The target is an SGNH hydrolase-type esterase domain-containing protein from Erysipelotrichaceae, and the sequence shown may be just one domain of it. Its site consists mostly of loops, with a few helical residues, and faces two helices of a 68-residue minibinder.

Target sequence: MIQKKRILCYGDSNTWGFSPYDGHRQARRWTRLLNLDQTEIIEEGLNSRTAIGYDIFQPHKCGYPDFIRALQTHSPLDLVIVMLGTNDLKTCYHYPAVQIANGLRAFVREFLNPTLWESSSMPQLMIVAPILLGEQIPVLGGVAAGFNEYSFEQSKLLSSEIQNAIAPYPVHFFDASTIAFASEADGLHMDEENHQKLAFALRKAILDILPE

Starting binder sequence: STDPIFDEQADAGLRDADAFKEKARETEGPRRALYLRQMDDKLGDLEKAPELADDPRLRRLLEERANF

Predicted structure:
Amino acid sequence: MIQKKRILCYGDSNTWGFSPYDGHRQARRWTRLLNLDQTEIIEEGLNSRTAIGYDIFQPHKCGYPDFIRALQTHSPLDLVIVMLGTNDLKTCYHYPAVQIANGLRAFVREFLNPTLWESSSMPQLMIVAPILLGEQIPVLGGVAAGFNEYSFEQSKLLSSEIQNAIAPYPVHFFDASTIAFASEADGLHMDEENHQKLAFALRKAILDILPE
Amino acid sequence: STDPIFDEQADAGLRDADAFKEKARETEGPRRALYLRQMDDKLGDLEKAPELADDPRLRRLLEERANF
């Protein structure tokens, strides 16, 4: 009997599907567009979620202390996909890209702890470097939720810093920043077309890890 | 407040709410509604902090929002 694969998608508003035009949840979001046979997609996108950025006013949005809860809640799993780091670029956190990448390395180290997987097999893990902030961010003056020119410049370094930080570990890396782009409307969120582009490219990477 | 992390994050939240307000004033249609919701979300978070109960920046922003 063939069992369904189970894939956990842990992310932020670009995983939740926040529309750059009116803020509704887009029905056609990348998690719903993967088109994978015999696969259950478990969505854990949360608007404003950070990797390590701690907001005193919204402590539940910090991903790092919640990650183990998500893994245990949804176990057993075959693949975990983490796409985070964009919201850590907000000016209130003061993080250079390398510090955000070190935060994602901490996700990887927690994931690889064998005591976490005593009751079920360890899944595969893919860390997805998020899309770039749009060039509109410096012109918008931080109006799009607390980002500025420094955030924009650091977003360009995030992919390479993440890849370098996790390279020593037996996990997968995917770079969304070369595939999909933020809408000109807010410089932050993907429109439907870019959700589709990301889903199409991610589908190929997922099938390399979990062949049908 | 004597907590510099709290003070800095509160200042950032107030600046974000003010920025959403200004964007709403120059925007029409669904994006105006979105900016106002984002302003409201930010103000709601700030209002939960008793340290800000008498903050004149918060009071002014709440009053301006009410007059939209």

All structures and binding outcomes here are computed predictions, not measurements. Each candidate makes one or more replacements in the template, meaning the best design so far.

## Candidate 1: I5Y and A49S

Binder I5, in helix 1, grazes target I56, while binder A49, in a loop, grazes target F57. Is predicted binding worse after I5Y and A49S?

Result: Yes, far worse, and the template stays. Y5 hydrogen-bonds to the target's Y54 backbone and rests on I56, S49 meets target F57, and binder A12 reaches target C92. However, binder E8 loses its hydrogen bond and packing with target H94, and binder R31 leaves target A185. These losses may outweigh the gains, though neither replacement can be blamed alone.

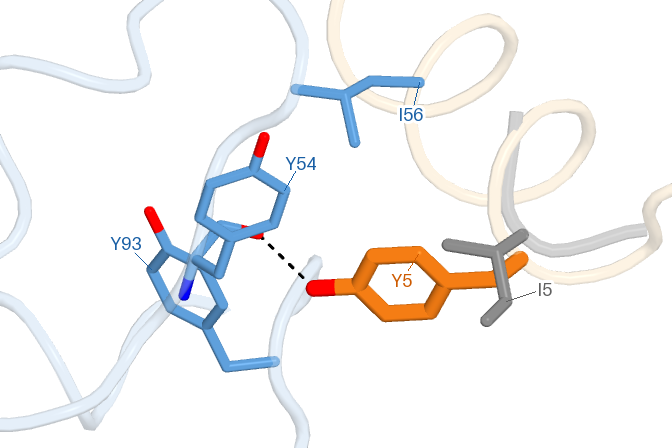
I5Y beside target Y54, I56 and Y93, with the old side chain gray, the new one orange and target residues blue. Each close-up shows one of several predicted models, with close polar atoms joined by dashes; some don't hold up in repeat predictions, and the text doesn't count them.

## Candidate 2: L34F

Binder L34, in helix 2, lies against target F18, D22 and G23. Say we make L34F: gain, loss, or no real change in predicted binding?

Result: Loss, so the template is unchanged. F34 keeps the same partners. Binder A19, F20 and A49 pick up target G142, V143 and F57 respectively, while binder R31 leaves target A185. The larger ring may shift the binder, but the contacts do not clearly explain the loss.

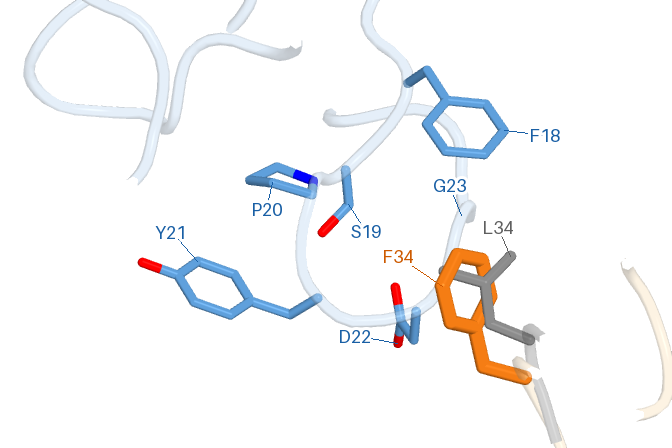
L34F beside the target loop from F18 to G23.

## Candidate 3: L34F and D45L

Binder L34 touches target F18, D22 and G23, and binder D45, further along helix 2, touches and hydrogen-bonds to target Q58. Is L34F with D45L a predicted gain, a loss, or neutral?

Result: Gain, and both replacements enter the template. F34 keeps the leucine's partners, and L45 lies against target Q58 without the hydrogen bond. Binder A19 gains target G142, and binder R31 loses target A185. Only D45L separates this design from candidate 2, so it earns the credit when F34 is present. Leucine is probably less costly to shield from water than a charged aspartate.

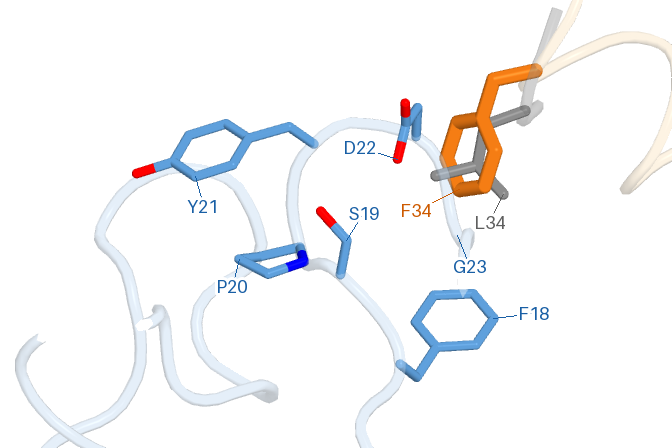
L34F, made alongside D45L, beside target F18 to G23.

## Candidate 4: F34I

Binder F34 now covers target F18, D22 and G23. Is the binder expected to bind worse than the template after F34I?

Result: Yes, far worse, so F34 stays. I34 retains target D22 and G23 but misses F18. Binder R31 loses its packing and backbone hydrogen bond with target Y21, and binder A19 leaves target G142. Both leucine and phenylalanine reach F18, suggesting that isoleucine, which branches close to the backbone, has an unsuitable shape.

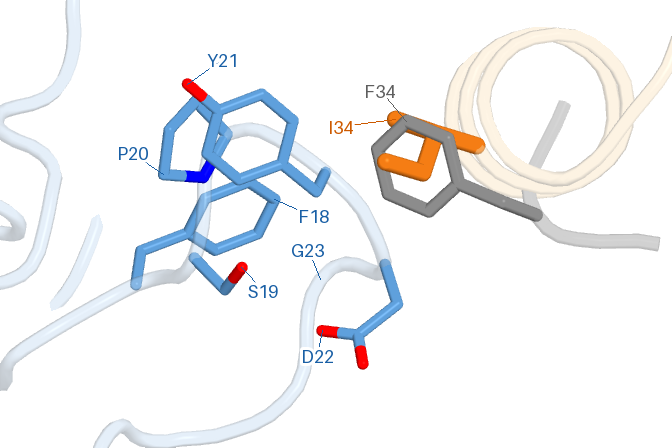
F34I beside the target loop from F18 to G23.

## Candidate 5: A19M and R31A

Binder A19, in helix 1, touches target G142. Binder R31, in helix 2, lies along target Y21 and hydrogen-bonds to the backbone of P20 and Y21. Say we make A19M and R31A: gain, loss, or no real change?

Result: A large predicted loss, and neither is kept. The binder cannot be placed with confidence. Alanine lacks arginine's reach and hydrogen-bond donors, while methionine might crowd target G142. Either could be responsible.

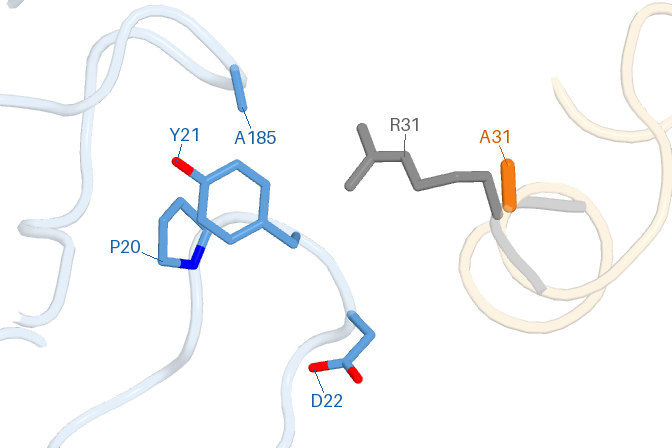
R31A beside target P20, Y21, D22 and A185.

## Candidate 6: D3F and R31W

Binder D3, in a loop, only brushes target I56, while binder R31 engages target P20 and Y21. How would you label D3F with R31W: gain, loss, or neutral?

Result: A large computed loss, leaving the template as it is. No reliable binding arrangement emerges. Tryptophan's bulk probably cannot reproduce arginine's backbone hydrogen bonds. That fits candidate 5 too, but R31 changes alongside another residue in both cases.

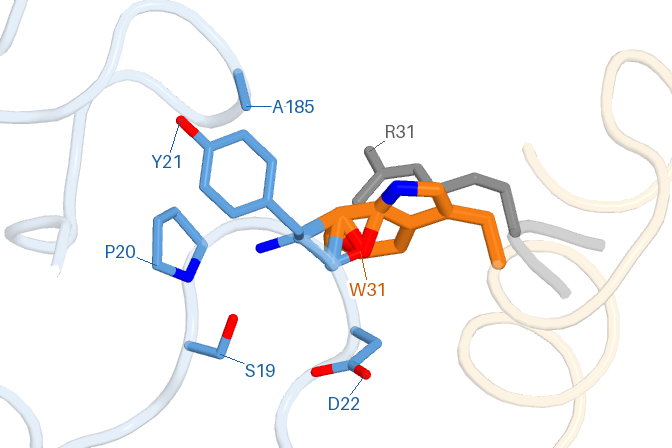
R31W beside target S19 to D22 and A185.

## Candidate 7: Q9I

Binder Q9, in helix 1, hydrogen-bonds to the backbone of target Y54 and I56 and sits against I56 and F57. Does Q9I make a worse binder than the template?

Result: Yes, predicted binding is far worse, and Q9 stays. The binder's position becomes uncertain. Isoleucine is hydrophobic like target I56 and F57, but its side chain cannot hydrogen-bond. Glutamine's amide probably anchors the helix by satisfying polar groups in the loop's backbone.

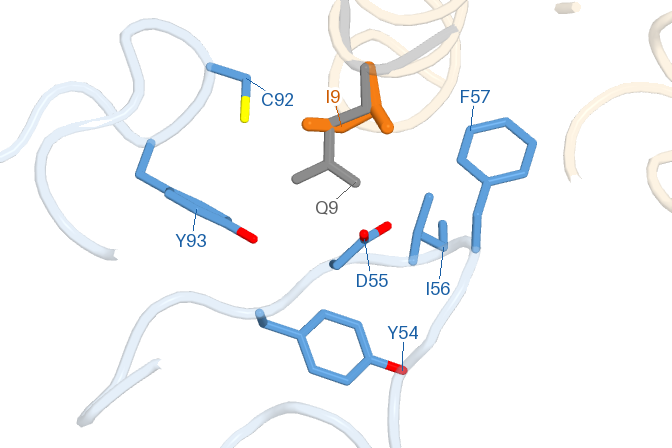
Q9I laid onto the template's pose, beside target Y54 to F57, C92 and Y93.

## Candidate 8: L46E and L52V

Binder L46, in helix 2, and L52, in a loop, both press against target F57. Say we introduce L46E and L52V: gain, loss, or no real change?

Result: A large predicted loss, so both leucines stay. There is no dependable pose to inspect. Glutamate puts charge near a nonpolar ring and valine has a shorter reach, so either could spoil the packing around F57 or disturb the binder's own fold.

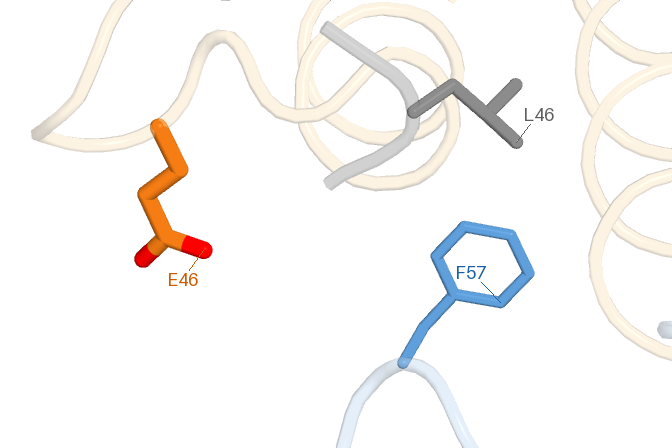
L46E laid onto the template's pose, beside target F57.

## Candidate 9: F6N

Binder F6, in helix 1, rests on target I56 and F57. Is F6N a gain, a loss, or neutral for modelled binding?

Result: A large loss, and F6 is retained. The binder finds no convincing placement. Asparagine is smaller and polar, so it probably fails to cover these hydrophobic side chains as the ring does.

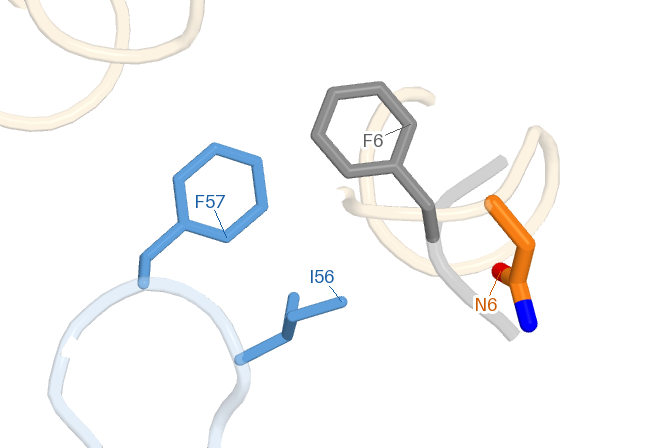
F6N laid onto the template's pose, beside target I56 and F57.

## Candidate 10: F6M and L45G

Binder F6 covers target I56 and F57, and binder L45 meets target Q58. Is predicted binding worse after F6M and L45G?

Result: Yes, far worse, and both are dropped. The docking is again uncertain. Methionine is hydrophobic but lacks a flat ring, while glycine removes a side chain and tends to loosen helices. The pair cannot show whether methionine alone would be tolerated.

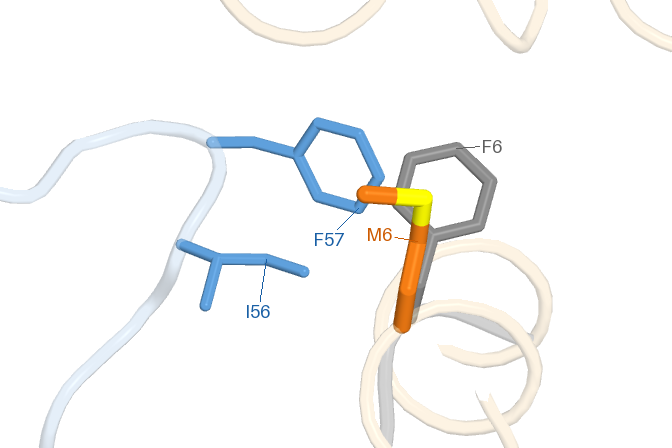
F6M beside target I56 and F57.

## Candidate 11: D16Q and K23M

In binder helix 1, D16 skims target A145 and G146, and K23 touches target V143. Say we build in D16Q and K23M: gain, loss, or no real change?

Result: No real change is predicted, and the template stays. Q16 settles against target G146, while M23 has no lasting target contact. Binder A19 trades target G142 for V143, and binder F20 reaches target A144. This edge of the interface seems tolerant, although opposing effects could be cancelling.

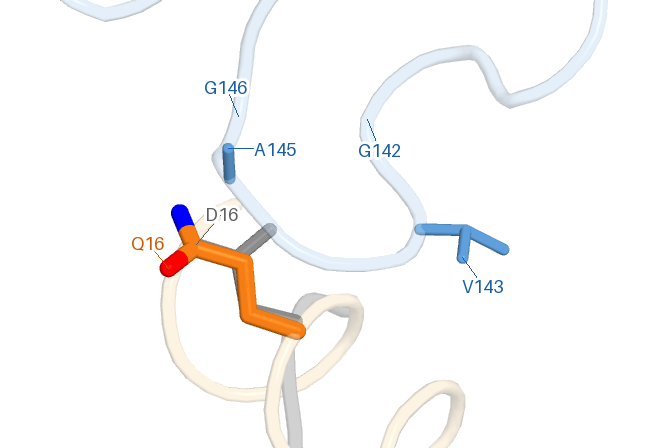
D16Q beside target G142, V143, A145 and G146.

## Candidate 12: G13L

Binder G13, in helix 1, makes no consistent contact with the target. How would you label G13L: gain, loss, or neutral?

Result: A predicted gain, and L13 joins the template. It reaches target F57, while binder L46 loses that contact and binder Q9 gains target C92. Leucine probably fills space beside the ring, and replacing glycine may also steady the helix.

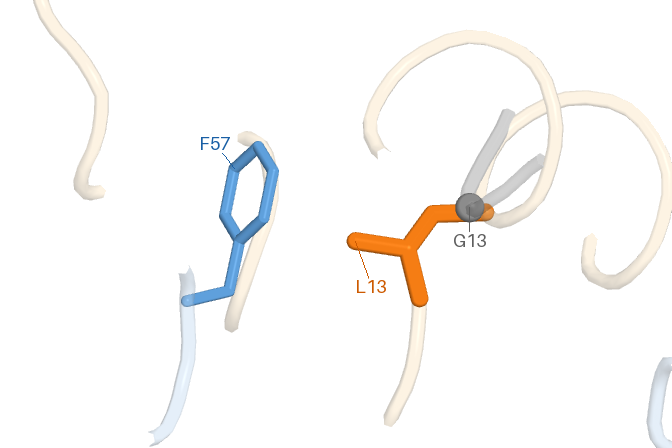
G13L beside target F57.

## Candidate 13: L45D

Binder L45 lies against target Q58. Is the binder expected to bind worse after L45D, which restores the starting residue?

Result: Yes, worse, so L45 stays. D45 hydrogen-bonds to target Q58 and touches both Q58 and F57, while binder D16 loses target A145. This agrees with candidates 2 and 3: the hydrogen bond apparently does not repay the cost of placing charge beside a hydrophobic patch.

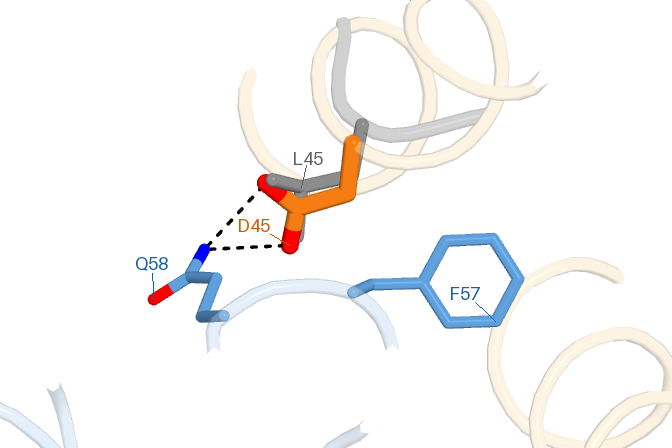
L45D beside target F57 and Q58.

## Candidate 14: A12S

Binder A12, in helix 1, lightly touches target C92. Say we make A12S: gain, loss, or no real change?

Result: No real change in computed binding, and A12 stays. Serine makes the same glancing contact, so its hydroxyl seems to add little.

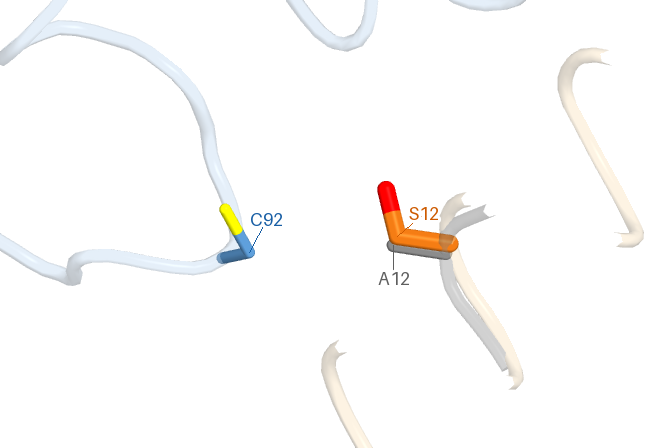
A12S beside target C92.

## Candidate 15: F20Y

Binder F20, in helix 1, has no persistent target contact in the template. Is F20Y a predicted gain, a loss, or neutral?

Result: Neutral, and F20 stays. Y20 only brushes target A145, probably too lightly to matter.

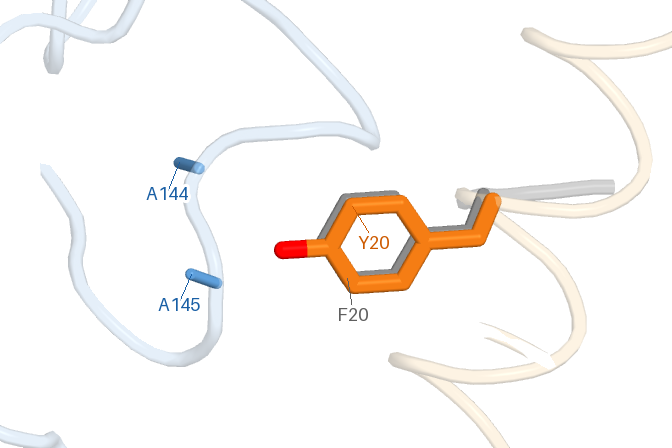
F20Y beside target A144 and A145.

## The resulting design

The best design is candidate 12, carrying G13L, L34F and D45L. It is predicted to bind far better than the start, and its interface is modelled with confidence.

Final binder sequence: STDPIFDEQADALLRDADAFKEKARETEGPRRAFYLRQMDDKLGLLEKAPELADDPRLRRLLEERANF

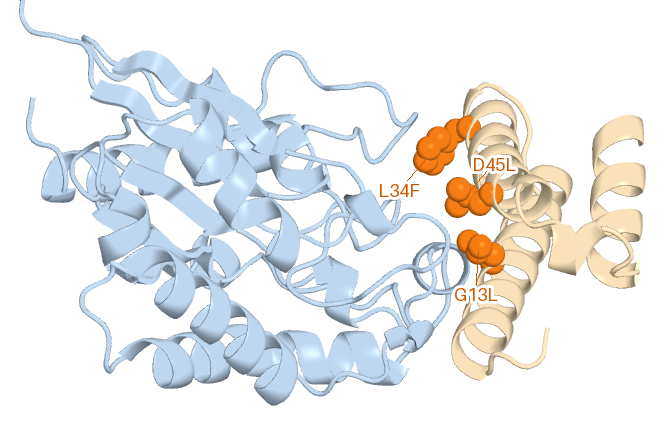
The whole final complex, with the target pale blue, the binder pale orange and side chains that differ from the start as orange spheres.

## What does this target want from a binder?

The predictions favor hydrophobic cover over target I56 and F57, supplied by binder F6, A10, L13 and L52. Beside target Q58, they prefer leucine to aspartate at binder position 45. At binder position 34, they favor phenylalanine, which reaches target F18, over isoleucine, though no candidate shows it to be better than the original leucine.

They also favor polar side chains that meet the target's loop backbone, most clearly binder Q9 at target Y54 and I56. Binder R31, against target Y21, looks worth keeping, although the evidence comes from paired replacements and its backbone hydrogen bonds are not seen in the final model. Binder E8 and R37 hydrogen-bond to target H94 and the D22 backbone respectively, but neither is tested directly.

The predictions argue against removing the binder's Q9 amide, making position 6 small and polar, or putting negative charge near target F57. The replacements tried at binder positions 12, 16, 20 and 23 change little. An added contact or hydrogen bond does not by itself improve predicted binding, so weigh it against what it displaces and what it buries.